Mutating a minibinder against an archaeal DUF3201 protein

The target was a DUF3201 domain-containing protein from Thermococci.

Target sequence: MDIREIHNFLNKMWEETFKLREELREELKDFEVEEVGEVFNAYLYVDGRWEEMKYPHPAFTIRPGGEVGATPQGFYFVFAFSKDELTKEFIGRFLRKFKKQSFIYGMKNFLEDFYNPNNPRGYEEVFEKIKNSDEEFINFEVDTSFNREELKRKLREFIELAREFDLL

Starting binder sequence: MSILDQIFDVIFKVVRQKRLQRLRRGKSSRIRANVLDIEIDPEENTITILLELEFEDDEPELIEITLYLDDDGNVYETDIENLS

Predicted starting complex, target first:
């Protein structure tokens, strides 16, 4: 996409993300959900001067450490948990359930990529790397398509799994 | 996926990671991200993005993102440095 197509797409997905928030009301009824309040700006050199263009970040947050949103590639959700709350069993179950849609990464060091489906590791290796890291919180992300029923189903599945392990 | 798509994808990931970190620490979830510069180096086959993150309740941060591209124009490595 070119720069204007990206801008138009993100504005459209802003509306779709807030419709999605309403559709997920039952799944999220026990959580404090809030709208992401800010968009990002790009300062572009256009016709001999700098122009500010605002690009929405179509997402909403789930306290204390969750987010649902959209990118040009699809919907996603992500939850962050304390490293100390994680077990090998949870990681194994997460990776088995969400497979190539799974990402696990750090928050303190942007280079701490514990699991990427393009360079997969076994769940025991992932757990050991997390345990030996200096991260306080670990992100668990699931990237989906733009299929709203898929996102809804997978978010429900994740919440159920996380509750089984007392993480949510 | 176009190079612009890849640029925005990484910016979104950086902002998302920072927002999640701040949520876990009980901070405001509001972040204003400003893309201050994008530099393309065709000899090194890299893209460097200078990103400013503004918060309601903390001092802003300045982040430099370097994307390393393969011969097909796909990002194979990302380097992120907080310059603040």
């Amino acid at each position: 996409m070119d720069i204007r197509e990206i801008h138009n797409f993100l504005n459209k997905m802003w509306e779709e993300t807030f419709k999605l928030r309403e559709e997920l009301r039952e799944e999220l009824k026990d959580f404090e959900v809030e709208e992401v309040g800010e968009v990002f700006n790009a300062y572009l050199y256009v016709d001999g001067r700098w122009e500010e263009m605002k690009y929405p970040h179509p997402a909403f947050t789930i306290r204390p450490g969750g987010e649902v949103g959209a990118t040009p590639q699809g919907f996603y959700f992500v939850f962050a948990f304390s490293k100390d709350e994680l077990t090998k069993e949870f990681i194994g179950r997460f990776l088995r359930k969400f497979k190539k849609q799974s990402f696990i990464y750090g928050m303190k060091n942007f280079l701490e990529d514990f699991y990427n489906p393009n360079n997969p590791r076994g769940y025991e290796e992932v757990f050991e790397k997390i345990k030996n890291s200096d991260e306080e919180f670990i992100n668990f992300e699931v990237d989906t398509s733009f299929n709203r029923e898929e996102l809804k189903r997978k978010l429900r599945e994740f919440i159920e799994l996380a509750r089984e392990f007392d993480l949510l | 996926m176009s190079i612009l798509d890849q640029i925005f994808d990484v910016i979104f990931k950086v902002v998302r990671q920072k927002r999640l970190q701040r949520l876990r620490r009980g901070k405001s979830s509001r972040i204003r991200a400003n893309v201050l510069d994008i530099e393309i180096d065709p000899e090194e086959n890299t893209i460097t993005i200078l990103l400013e993150l503004e918060f309601e309740d903390d001092e802003p941060e300045l982040i430099e993102i370097t994307l390393y591209l393969d011969d097909d124009g796909n990002v194979y490595e990302t380097d992120i440095e907080n310059l603040s």

Every structure described here, and every gain, loss or neutral effect, was computed rather than measured.

The first candidate changed Arg30 to His in a binder loop and was predicted to strengthen binding. The arginine had only grazed target Glu38, and the histidine lay just as lightly against target Glu34 and Glu35. Such faint contacts did not explain the gain, but the His30 design became the current lead.

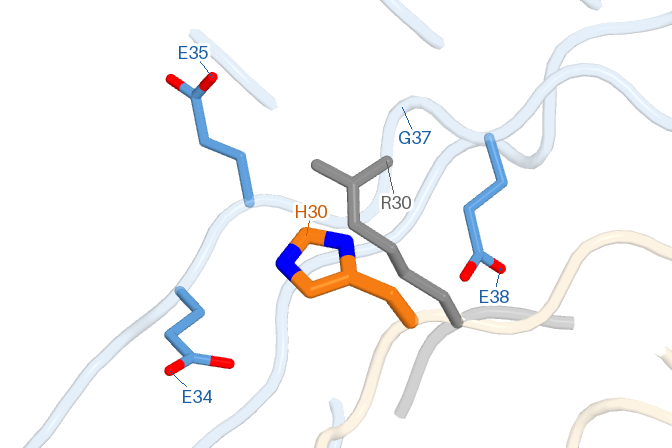
Arg30 to His near target Glu34, Glu35 and Glu38, with the old side chain in gray, the new one in orange and target residues in blue. In every panel, a dashed line is a polar contact in that particular model; the text goes by what most predictions agree on, which may be fewer bonds.

Ile80 to Val, in the binder's fourth strand, underperformed the current lead in silico. Both side chains packed against target Phe110. Valine is shorter by one carbon, so it probably covered the aromatic ring less fully. Ile80 was retained.

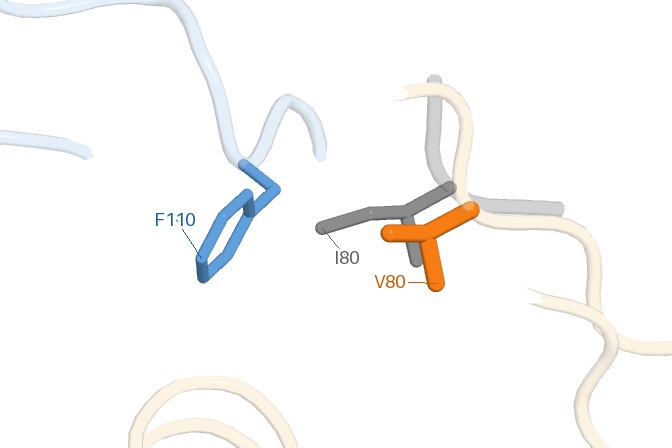
Ile80 to Val beside target Phe110.

Changing Arg16 to Lys in the binder's first helix gave a predicted loss. Lysine kept the salt bridge to target Glu141 and the packing on target Tyr76 but no longer touched target Glu67. Farther along the helix, binder Arg24 lost its contacts with target Pro64 and Glu85, although binder Leu23 picked up Pro64. Positive charge alone was apparently insufficient, and arginine, whose broad guanidinium group can engage several neighbors, stayed.

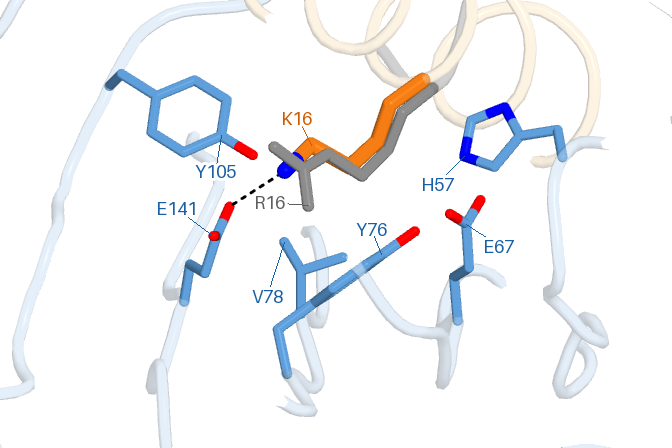
Arg16 to Lys among target Glu67, Tyr76 and Glu141.

Lys18 to Leu, on the same helix, was predicted to weaken binding sharply and was discarded. Neither residue made a lasting contact with the target, and the only contact lost was the packing of binder Arg24 on target Pro64. This hardly accounted for so large an effect, though an exposed helix position may simply suit a charged side chain better.

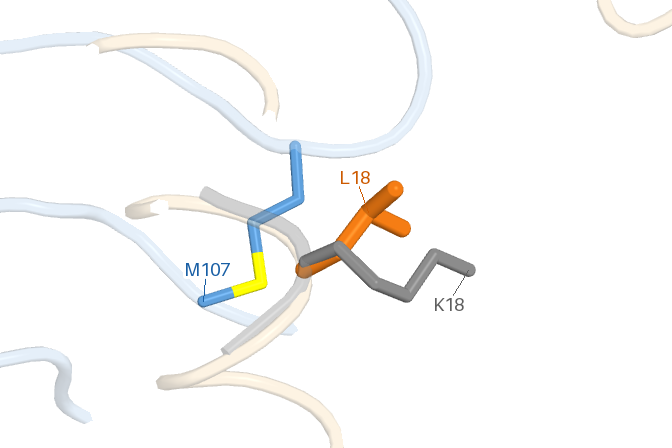
Lys18 to Leu with target Met107.

The next candidate combined Leu4 to Met with His30 back to Arg, and it fell far below the current lead in silico. Near the start of the binder helix, leucine had packed against target Asp2, Ile3 and Ile6, whereas methionine reached only Ile3. Arg30 returned to brushing target Glu38. Arg30 alone had carried a more moderate penalty, so the reduced packing at position 4 probably added to the loss. Neither mutation was kept.

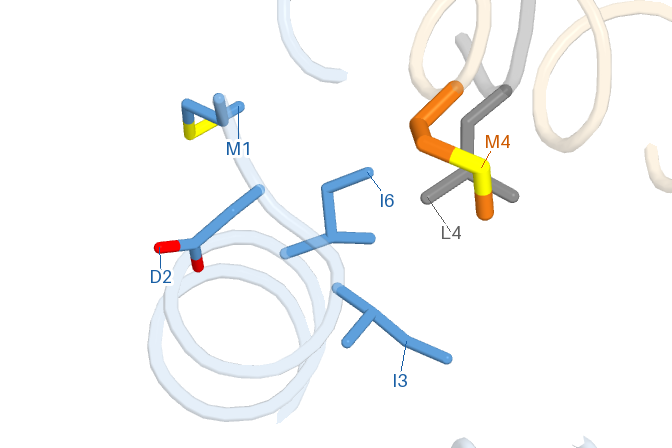
Leu4 to Met beside target Asp2, Ile3 and Ile6.

Val10 to Tyr together with Leu23 to Phe, both in the first helix, produced a large predicted loss. Val10 had made no stable target contact, while Leu23 had rested on target Thr61, Arg63 and Gly65. A phenyl ring might have crowded that site, but the candidate could not be placed reliably on the target and the two effects could not be separated. The current lead stood.

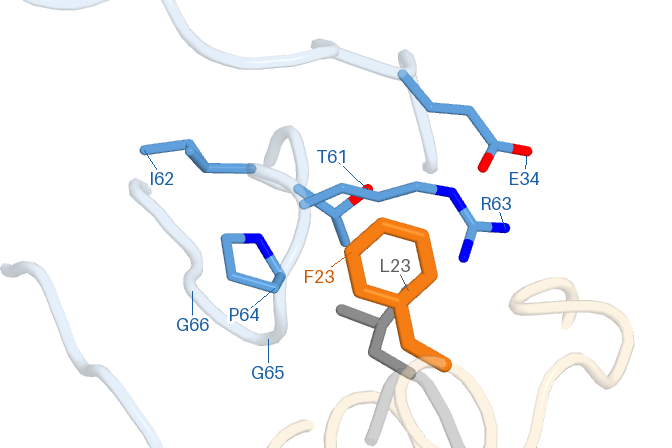
Leu23 to Phe near target Thr61, Arg63 and Gly65.

Val35 to Pro, in the binder's first strand, was predicted to weaken binding. Packing on target Phe40 persisted, so the contacts offered no direct explanation. Proline lacks a backbone NH and restricts the chain, which could have disturbed a strand that paired with the target around Asn41. Valine remained.

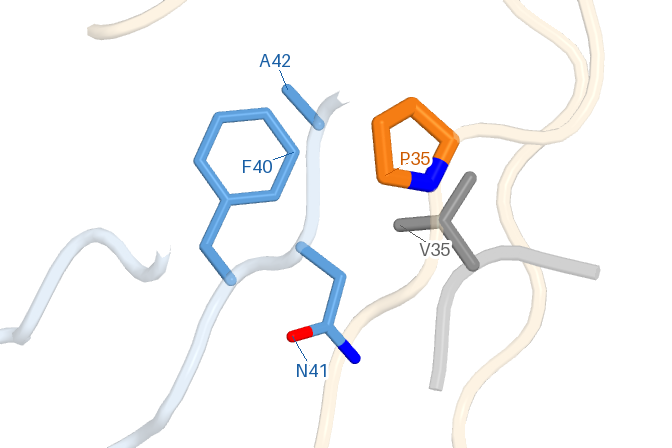
Val35 to Pro beside target Phe40, Asn41 and Ala42.

A candidate carrying Leu20 to Glu and Ala33 to Ile underperformed heavily in silico and was rejected. In the helix, Leu20 had packed against target Gly66 and Val78. In the first strand, Ala33 had touched target Phe40 and made a backbone hydrogen bond to target Asn41. No dependable bound structure emerged for the variant. Either a charge on a nonpolar patch or extra bulk at the strand pairing could have been responsible.

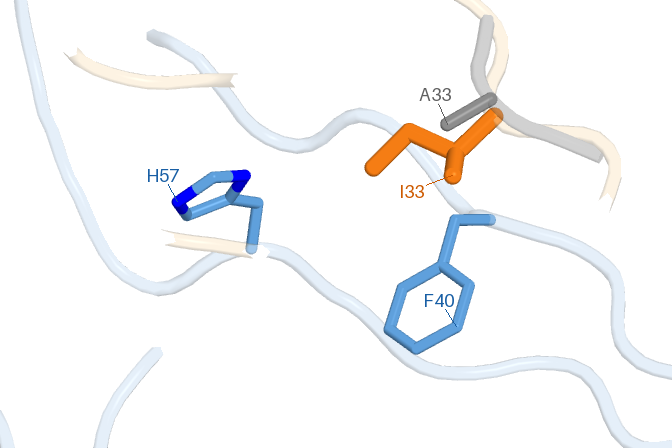
Ala33 to Ile near target Phe40 and His57, with the variant laid onto the earlier design's pose.

Pairing Phe12 to Asn with Leu23 to Arg brought a steep predicted loss, and both were dropped. The binder's Phe12 had lain against target Leu10, Phe40 and His57, a largely hydrophobic surface that a small polar amide would cover poorly. Arg23 would have put a positive charge next to target Arg63. Both explanations remained tentative, because the mutations came together and the modelled complex was uncertain.

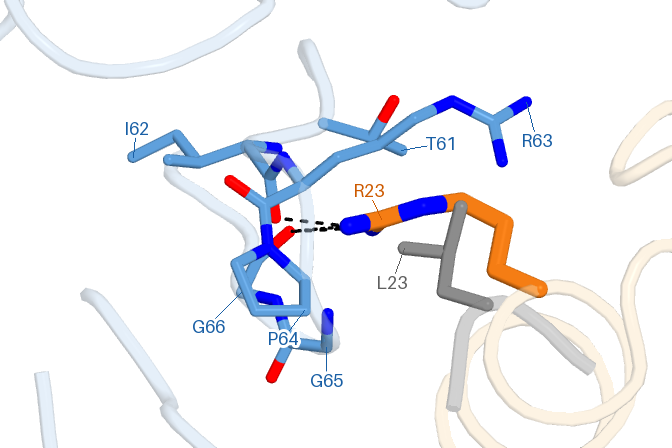
Leu23 to Arg near target Thr61, Arg63 and Gly65.

Ser2 to Trp, at the binder's N-terminus, was predicted to weaken binding greatly. The large indole only skimmed target Met1, as serine had, and binder His30 gained a hydrogen bond to target Glu34. These contacts left the loss unexplained. Serine, which often caps the start of a helix, was kept.

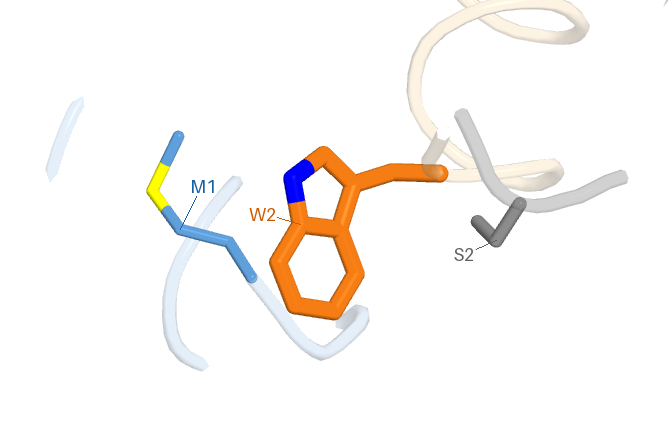
Ser2 to Trp beside target Met1.

Arg32 to Ser, in the first strand, underperformed in silico and was set aside. Arginine had made light contact with target Glu38, Val39 and Asn41, and serine no longer reached Glu38. Even a loosely placed positive charge may have been useful near that carboxylate.

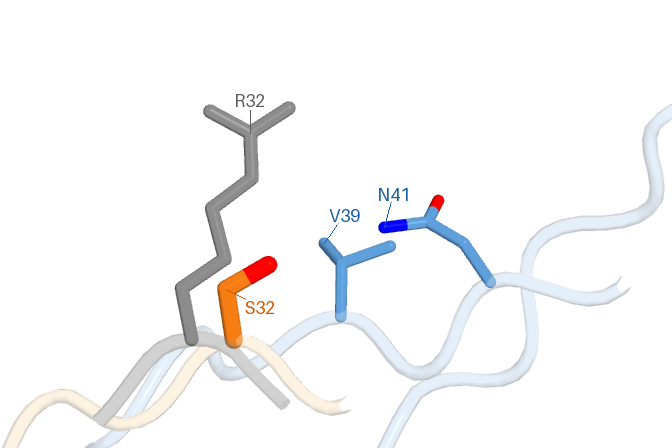
Arg32 to Ser beside target Val39 and Asn41.

Arg19 to Trp with Leu23 to Ile gave a large predicted loss, leaving the current lead in place. From the binder helix, Arg19 had packed on target Val36, His57 and Thr61, hydrogen-bonded to His57 and formed a salt bridge with target Glu67. Tryptophan could not supply that charge, and isoleucine would have altered the shape presented to target Thr61, Arg63 and Gly65. The variant's position on the target was too uncertain to show which mattered.

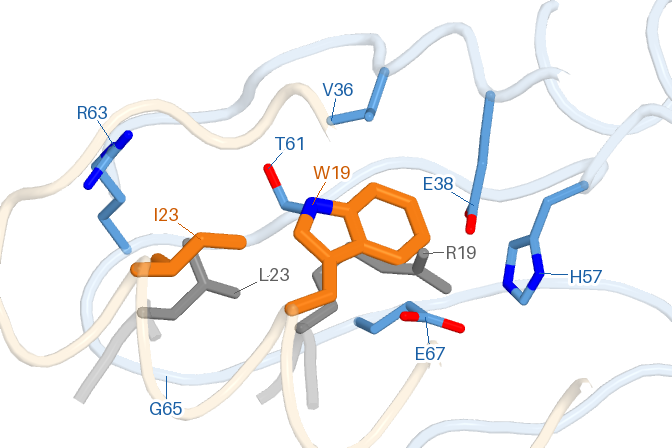
Arg19 to Trp and Leu23 to Ile among target Val36, His57, Thr61, Arg63, Gly65 and Glu67.

His30 to Asn was predicted to weaken binding. The binder loop exchanged marginal contacts with target Glu34 and Glu35 for an equally marginal one with target Gly37. Histidine had now outperformed both arginine and asparagine in silico, for no reason evident from the contacts, and it stayed.

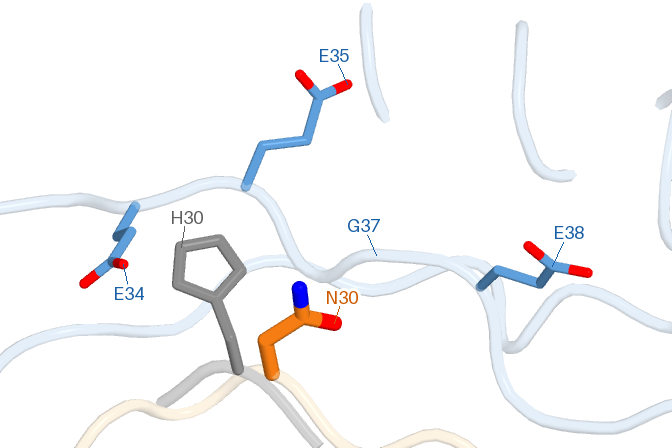
His30 to Asn near target Glu34, Glu35 and Gly37.

Gln21 to Glu, in the first helix, left predicted binding essentially unchanged. Glutamine had just touched target Phe137, while glutamate packed against target Met107. The position seemed to tolerate a negative charge without profiting from it, and the current lead kept Gln21.

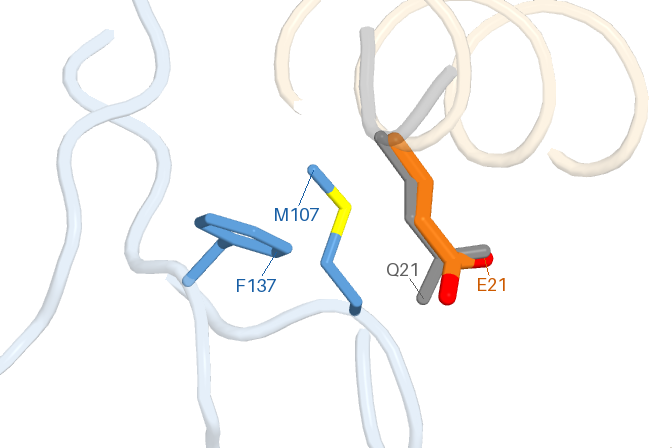
Gln21 to Glu near target Met107 and Phe137.

Arg24 to Tyr resulted in a predicted loss. Tyrosine preserved packing on target Gly65 and Phe137 but gave up the salt bridge to target Glu85, the packing on target Pro64 and Ala80, and the backbone hydrogen bond to Pro64. This end of the binder helix appeared to need both the flexible stem and the charged tip of arginine, which was retained.

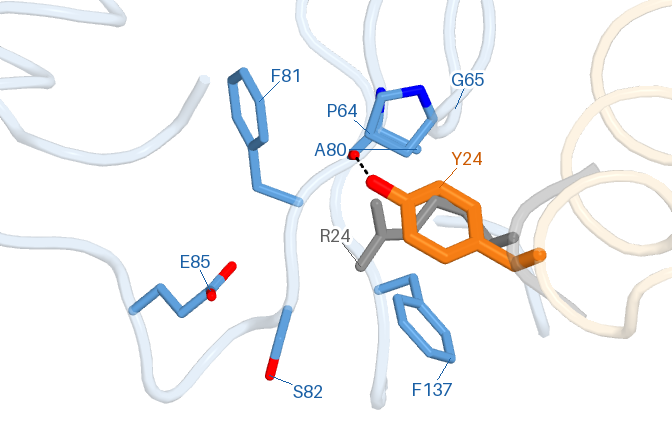
Arg24 to Tyr among target Pro64, Gly65, Ala80, Glu85 and Phe137.

Arg19 to His underperformed by a wide margin in silico and was discarded. Histidine touched only target Val36, losing target His57, Thr61 and the salt bridge to Glu67. Binder Gln17 also lost its hydrogen bond to the backbone of target Gly106, and binder Arg24 came away from target Pro64. This single mutation suggested that the reach and charge of Arg19 helped seat the whole helix, consistent with the earlier Trp19 candidate.

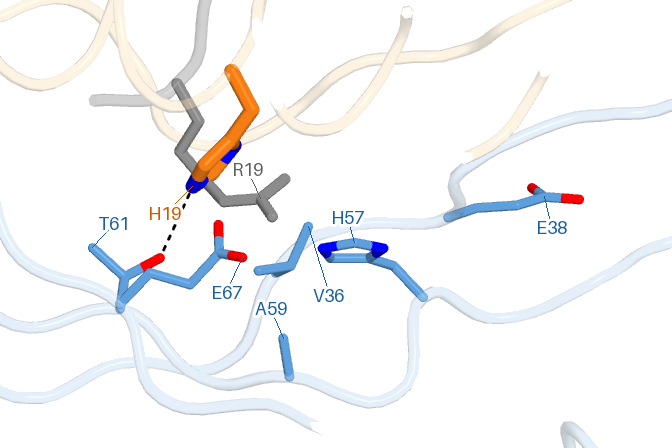
Arg19 to His among target Val36, His57, Thr61 and Glu67.

Gln17 to Val combined with Ala33 to Gly outperformed the current lead in silico and replaced it. Valine gave up the hydrogen bond to target Gly106 but still packed on target Tyr105, Met107 and Phe110, a patch well suited to a nonpolar side chain. Glycine lost contact with target Phe40 while keeping the backbone hydrogen bond to target Asn41, and binder His30 gained a hydrogen bond to target Glu34. A better hydrophobic match or a more closely settled strand could explain the gain, but neither mutation was tested alone.

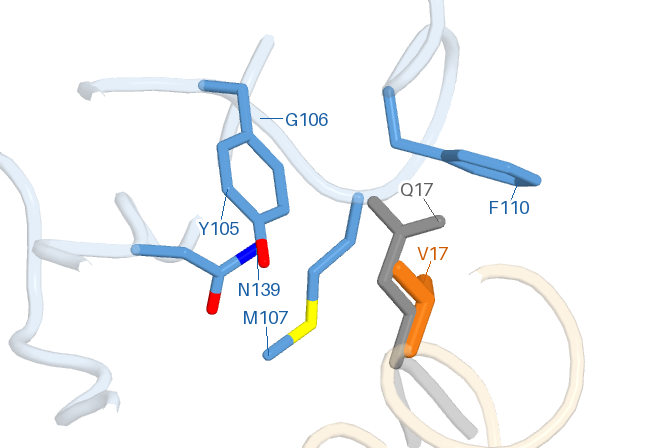
Gln17 to Val beside target Tyr105, Gly106, Met107 and Phe110.

Thr78 to Val, in the binder's fourth strand, was predicted to strengthen binding further and was adopted. Both residues packed on target Leu111. Valine has nearly the shape of threonine, with a methyl group in place of the hydroxyl, and so probably made a better partner for leucine. The predicted gain came even though binder His30 lost its hydrogen bond to target Glu34.

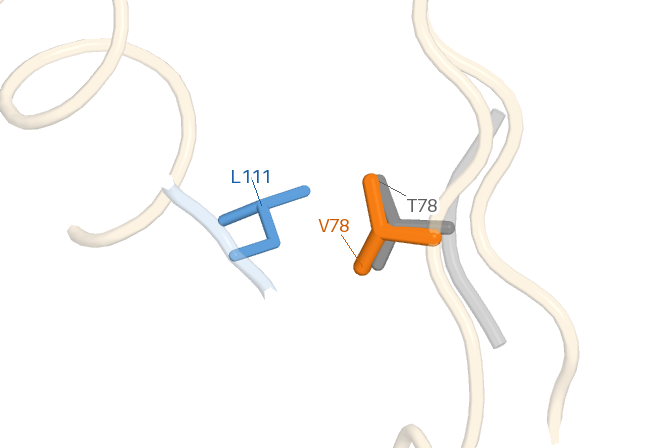
Thr78 to Val beside target Leu111.

This candidate was the best overall. With Gln17 to Val, Arg30 to His, Ala33 to Gly and Thr78 to Val, it far outperformed the starting design in silico, and its interface was modelled with confidence.

Final binder sequence: MSILDQIFDVIFKVVRVKRLQRLRRGKSSHIRGNVLDIEIDPEENTITILLELEFEDDEPELIEITLYLDDDGNVYEVDIENLS

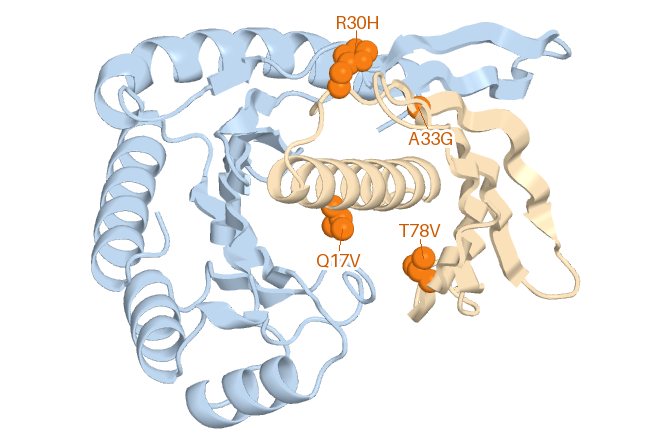
The final complex, with the target in pale blue, the binder in pale orange and side chains that differ from the start as orange spheres.

For this target, the predictions favored a binder helix carrying three arginines: Arg16 for target Glu67 and Glu141, Arg19 for target His57 and Glu67, and Arg24 for target Glu85 and the surface around Gly65. Nonpolar residues carried much of the remaining interface. Binder Leu4, Phe8 and Phe12 covered the region of target Ile3, Ile6, Leu10 and Phe40, and binder Leu20 and Leu23 lay by target Gly65 and Gly66, although among these only position 4 was varied and it too was never changed alone within its candidate, while positions 12, 20 and 23 were probed only in pairs that gave no reliable structure. Binder Val17, Val78 and Ile80 met the hydrophobic patch of target Tyr105, Met107, Phe110 and Leu111. A binder strand paired with the target backbone at Val39 and Asn41, with glycine at position 33 and valine at 35.

The predictions disfavored replacing the helix arginines, even with lysine at position 16, as well as shortening Ile80, removing the charge at 32 or putting proline at 35. They also favored keeping Ser2, Lys18 and His30, showing that positions with little target contact were not necessarily free to change.